The target is a plasmid stabilization protein from Polaribacter.

Target sequence: MIIKWTDLAYDSFEDEIDFIINKWNKKEALKFSVLVQGFLILLEENPYLGKMSSYKGFRQFVLSTQTKIWYKIDEKMEIIYISFFWNNKKHPTNLIKYLK

Starting binder: MTLRERLARAFRALGEPFLPRSAPPERLRRAGLRVIEAFSRKQGKSPEERREMAEQFDELVRRQPYFAYLYLGITVYAAEPQ

Computed backbone of the complex, before any changes:
Amino acid sequence: MIIKWTDLAYDSFEDEIDFIINKWNKKEALKFSVLVQGFLILLEENPYLGKMSSYKGFRQFVLSTQTKIWYKIDEKMEIIYISFFWNNKKHPTNLIKYLK
Amino acid sequence: MTLRERLARAFRALGEPFLPRSAPPERLRRAGLRVIEAFSRKQGKSPEERREMAEQFDELVRRQPYFAYLYLGITVYAAEPQ
Repeated sequence: MIIKWTDLAYDSFEDEIDFIINKWNKKEALKFSVLVQGFLILLEENPYLGKMSSYKGFRQFVLSTQTKIWYKIDEKMEIIYISFFWNNKKHPTNLIKYLK
Repeated sequence: MTLRERLARAFRALGEPFLPRSAPPERLRRAGLRVIEAFSRKQGKSPEERREMAEQFDELVRRQPYFAYLYLGITVYAAEPQ
């Protein structure tokens, strides 16, 4: 399948990178970037790796102890839409904003 | 300041037009190598370290251009005072 990113996915991923740099360092941010890169390669061949969530159509996958990636599959078009990245240290009510 | 904003400042400082994340890979490569050279020197990296950074960036441009864009942003961020 082909992977496409939403604007929220770009913004939330860059927010995660900013968070990691500020809390730890550049090396940890690069490791996270490599982790995501590897996951997307795997996801292209295995679209259903993420668990179905209670929110219609959204799948989630645990990338690290802090971060989940949320995505949707358009099976007709064979497109995986990366929807957003979620940091589990954020208040859960903010997650609902992303699921609108 | 966001990673994107920091990268935009770096391009301006080097006299490069800002490149969006969707820029053609060859334009990203050319401008990005200038960013790497300038900011790795600012960090005191050895010639060998600078070459390794350029090689890592070049590999990303070929395989995953968005991640090459991110590599530049992280490089710029790391070169600025905390």

All structures and binding outcomes here are predictions drawn from modelled interfaces, not measurements.

The first mutant changed F to L at position 67 and was predicted to bind more weakly. In the binder's fourth helix, F67 had rested against target W5, F13, V36, Q37 and L40. The mutant could not be placed reliably, but leucine probably filled this broad, mostly hydrophobic patch less well than an aromatic ring.

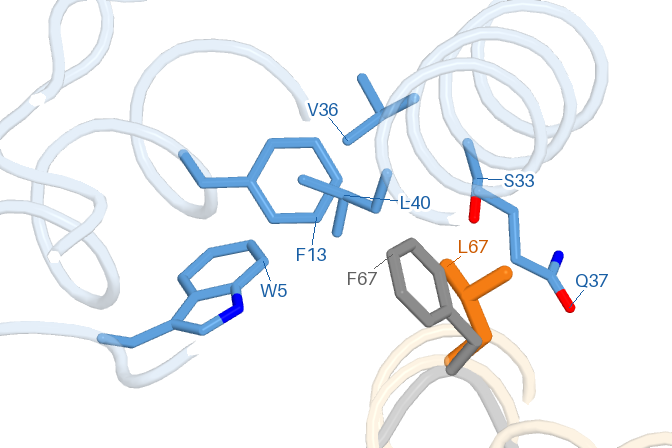
F to L at position 67, overlaid on the earlier pose near W5, F13, V36 and L40, with the old side chain gray, the new one orange and target residues blue. Each close-up shows one of several predicted models, with close polar atoms joined by dashes; some don't hold up in repeat predictions, and the text doesn't count them.

Two loop edits, T to V at position 2 and R to K at position 21, were together predicted to weaken binding. Binder T2 had only grazed target D18, while R21 lay against target Y10. Lysine keeps the charge but lacks arginine's flat guanidinium group. With the new pose uncertain, neither edit could be singled out.

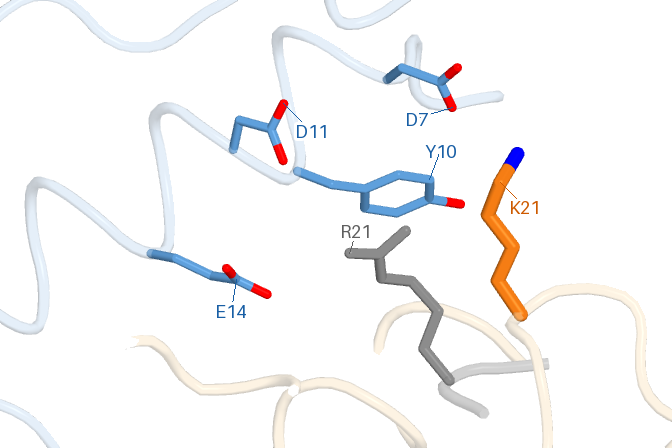
R to K at position 21, near target D7, Y10, D11 and E14.

Changing I to Y at position 74, in the fourth helix, was expected to enhance affinity. Isoleucine had contacted target I17, K26, A29 and L30. Tyrosine kept A29 and L30, reached S33, and hydrogen-bonded to both S33 and the A29 backbone, which may explain the gain. Elsewhere, binder Q64 gained a hydrogen bond to target Q37, Y77 lost one to target N22, and Y71 came away from target L30. This mutant became the running best.

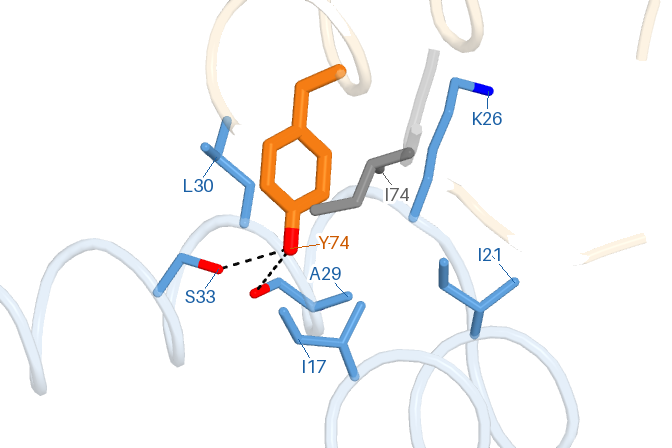
I to Y at position 74, among target I17, K26, A29, L30 and S33.

The modelled interface deteriorated sharply with L to F at position 60 and Y to E at position 74. Binder L60, in the third helix, had just brushed target Q37. Glutamate replaced the ring lying against target A29 and L30 with a charge, a plausible cost, although the pose was unresolved and F60 may have contributed.

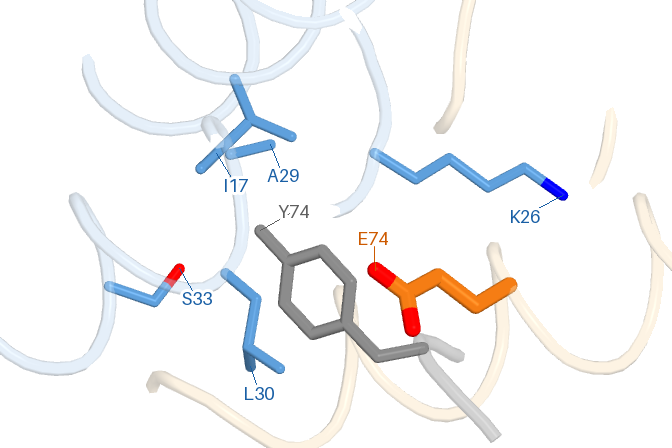
Y to E at position 74, near target I17, A29, L30 and S33.

On its own, L to K at position 70 was predicted to diminish binding greatly. This fourth-helix leucine had sat against target F13 and I17. No dependable pose emerged, but a charged side chain would be expected to suit those nonpolar neighbors poorly.

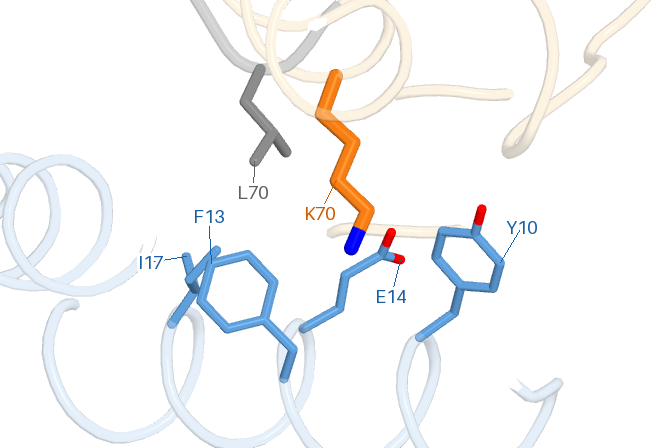
L to K at position 70, overlaid on the earlier pose near target F13, E14 and I17.

A mutant combining L to H at position 60 with R to Q at position 63 was predicted to bind far more weakly. These third-helix residues had made only glancing contact, L60 with target Q37 and R63 with target I41. Such light contacts did not explain the drop, and the mutant's placement was uncertain.

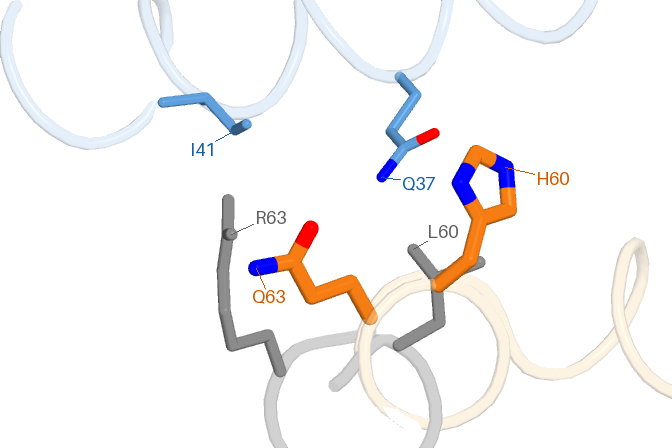
L to H at position 60 and R to Q at position 63, overlaid on the earlier pose near target Q37 and I41.

Pairing T to L at position 2 with A to I at position 78 was expected to reduce affinity substantially. Binder T2 had leaned on target D18, and A78, in the fourth helix, had skimmed target K26. Both replacements were bulkier and more hydrophobic beside charged residues, but without a trustworthy pose the cause stayed open.

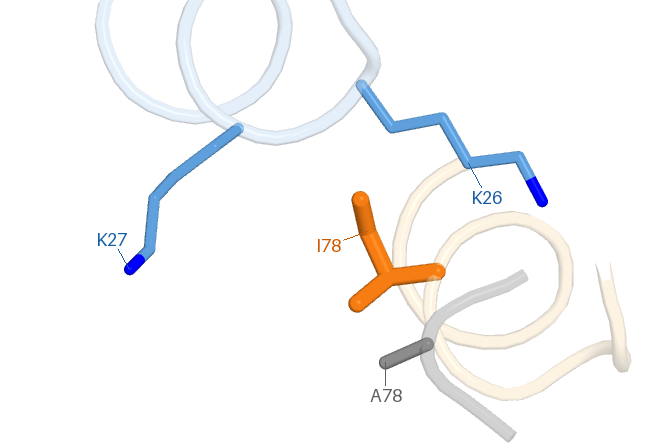
A to I at position 78, near target K26 and K27.

T to Q at position 2, made with F to Q at position 67, was predicted to weaken binding severely. The edits altered the threonine beside target D18 and removed the ring contacting target W5, F13, S33, V36, Q37 and L40. The model could not settle on a pose. Losing the ring seemed the likelier cause, since leucine alone there had also fared badly.

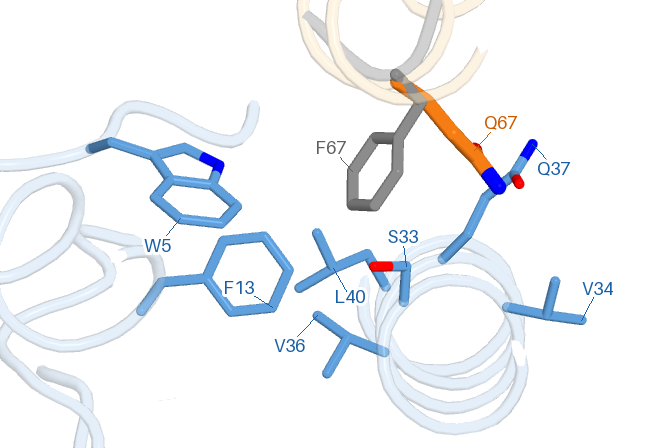
F to Q at position 67, overlaid on the earlier pose near target W5, F13, V36 and L40.

With R to Q at position 21 as the only edit, the modelled interface deteriorated markedly. This loop arginine had lain against target Y10, near the acidic D7 and D11. The new pose was unreliable, but glutamine gave up both reach and positive charge. The earlier lysine mutant hinted that charge alone might not suffice, though it carried a second edit.

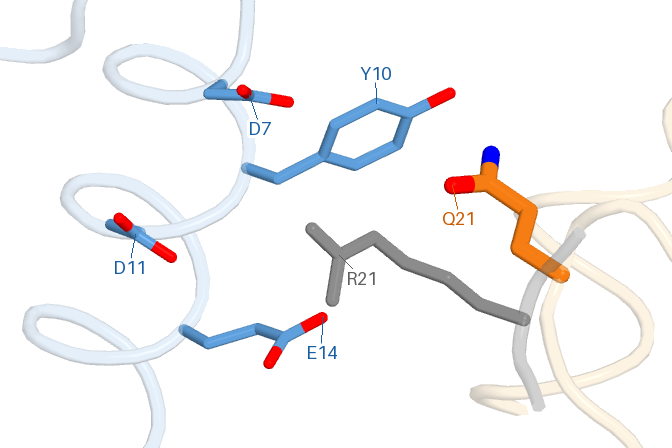
R to Q at position 21, overlaid on the earlier pose near target D7, Y10, D11 and E14.

The next mutant carried L to F at position 3 and Y to E at position 74, and was predicted to bind more weakly. Binder L3, in the first helix, had hydrogen-bonded to target D18 through its backbone, while Y74 had engaged target A29, L30 and S33. Both E74 mutants thus lacked a clear pose, casting suspicion on glutamate without isolating it.

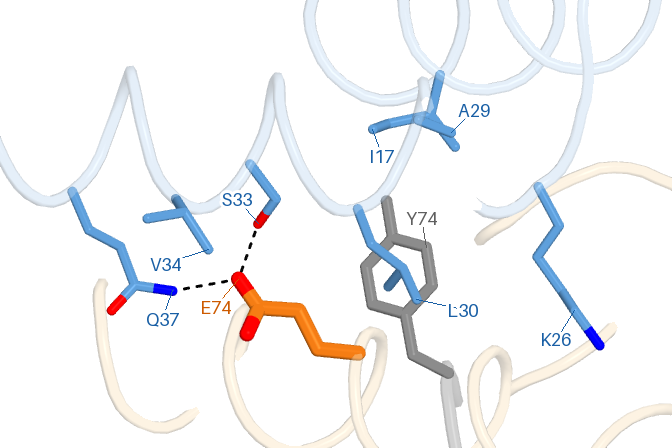
Y to E at position 74, near target A29, L30, S33 and V34.

Together, R to A at position 12 and Y to Q at position 71 were predicted to boost binding greatly. Position 12, in the first helix, had no lasting target contact before or after. In the fourth helix, Y71 had none either, whereas Q71 hydrogen-bonded to target Q37 and to the side chain and backbone of S33. The pose shifted: binder L3 met target I17, L60 met target Q37, and Q64 moved from target Q37 to I3. The new hydrogen bonds offered a plausible explanation, though A12 could have helped indirectly. Both edits entered the running best.

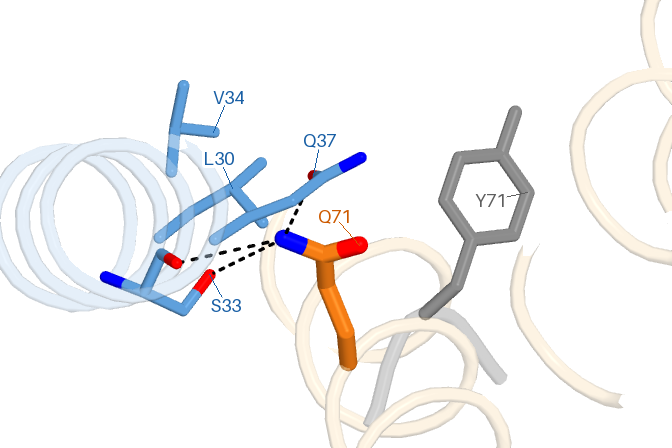
Y to Q at position 71, near target L30, S33, V34 and Q37.

Changing Q to A at position 71 was expected to reduce affinity sharply. Alanine lost the hydrogen bonds to target S33 and Q37, keeping just a faint touch on S33. Binder L70 also left target E14, although Q64 gained a hydrogen bond to target E44. This single edit supported a real role for glutamine's amide in the modelled interface.

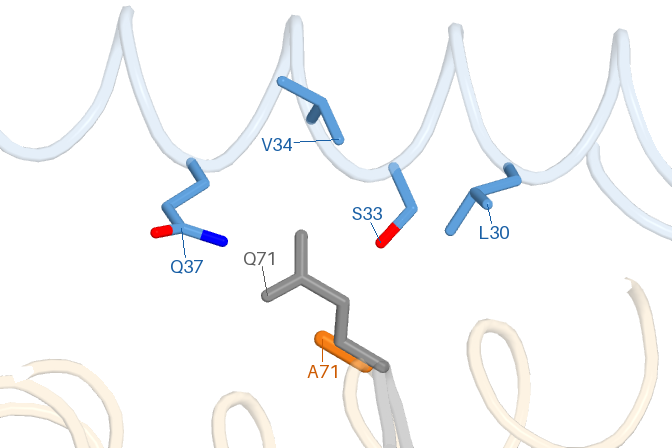
Q to A at position 71, near target S33, V34 and Q37.

V to A at position 35, together with Y to I at position 74, was predicted to strengthen binding. Position 35, in the second helix, made no persistent target contact in either form. In the shifted pose, Y74 had touched target F13, I17 and S33 without its former hydrogen bonds. Isoleucine kept F13 and I17 and traded S33 for L30. Tyrosine's earlier advantage may therefore have depended on the old pose, though the effect of A35 could not be separated. The running best took both edits.

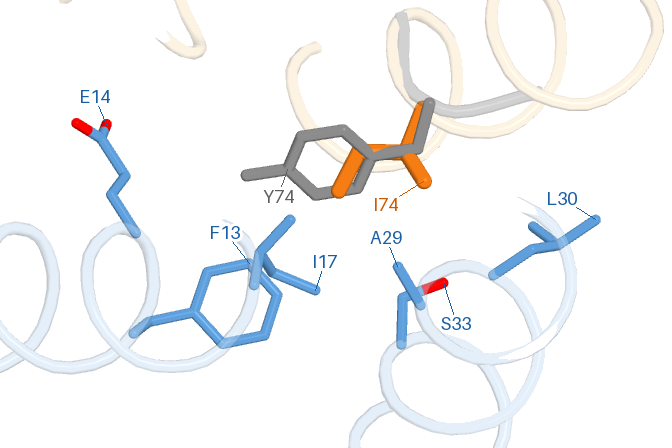
Y to I at position 74, among target F13, I17, L30 and S33.

The combination of R to K at position 63 and A to D at position 78 was predicted to diminish binding greatly. Binder R63 had by then formed a salt bridge with target E44, which lysine did not keep. D78 gained one with target K26 but gave up alanine's snug contact with K26 and L30. The pose moved, separating binder L3 from target E14 and I17, and L60 from target Q37. The new charge pair apparently could not offset these losses.

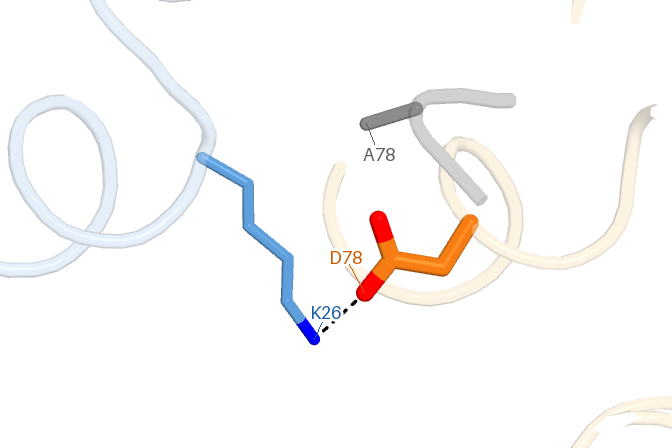
A to D at position 78, near target K26, with the old binder overlaid on the new pose.

After I to V at position 74, predicted binding was essentially unchanged. The shorter side chain kept target L30 but no longer reached F13 or I17. Binder Y66 gained a hydrogen bond to target E14, perhaps compensating, while F67 lost its backbone hydrogen bond to target Y10. The running best retained isoleucine.

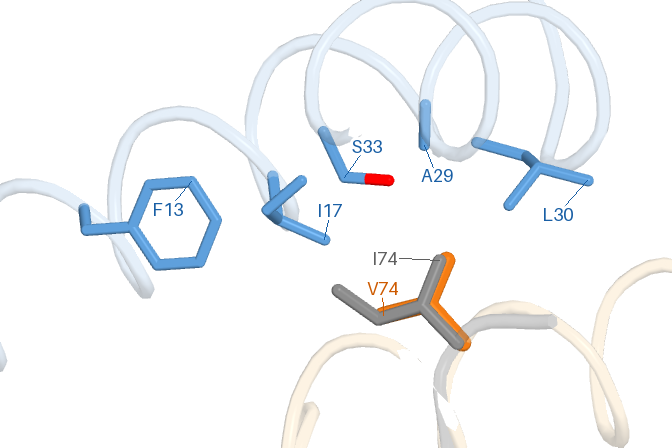
I to V at position 74, near target F13, I17 and L30.

L to A at position 3 left the expected affinity about the same. Leucine had contacted target E14 and I17. Alanine kept I17, met D18 and hydrogen-bonded to it through the backbone, while binder F67 lost its backbone bond to target Y10. A large side chain seemed unnecessary here, and the running best stayed as it was.

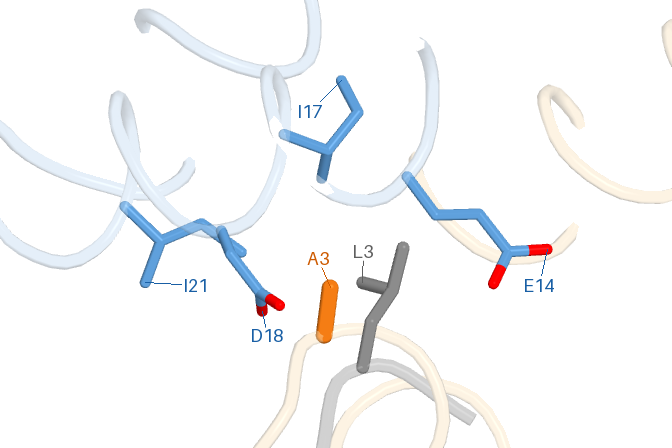
L to A at position 3, near target E14, I17, D18 and I21.

The best design overall carried R to A at position 12, V to A at position 35 and Y to Q at position 71, with isoleucine restored at 74. Its interface was modelled with confidence, and it was predicted to bind far more tightly than the starting binder.

Final binder: MTLRERLARAFAALGEPFLPRSAPPERLRRAGLRAIEAFSRKQGKSPEERREMAEQFDELVRRQPYFAYLQLGITVYAAEPQ

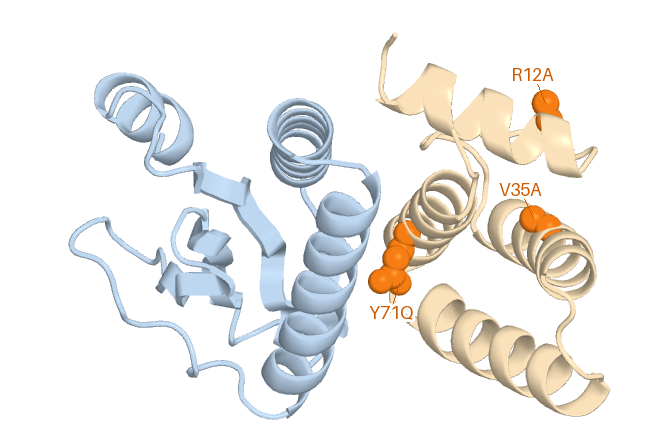
The final complex, with the target pale blue, the binder pale orange and side chains that differ from the start as orange spheres.

Against this target, the predictions favored a fourth helix offering a hydrophobic face with a well-placed polar group. That meant phenylalanine at binder position 67 against target W5, F13, V36 and L40, leucine at 70 against target F13, and glutamine at 71 to hydrogen-bond with target S33 and Q37. Position 74 suited isoleucine or valine beside target L30, with tyrosine helping in the earlier pose. Around this core, they favored arginine at 21, which finally paired with target D7 and D11 while touching Y10. Less certainly, since these were only edited in pairs, they favored arginine at 63 for target E44 and alanine at 78 against target K26 and L30. Position 3 accepted leucine or alanine.

The predictions argued against a smaller or polar residue at 67, lysine at 70, alanine at 71 and glutamine at 21. Acidic residues at 74 or 78 appeared only in paired edits, but each such mutant was predicted to bind more weakly, even when it gained a salt bridge.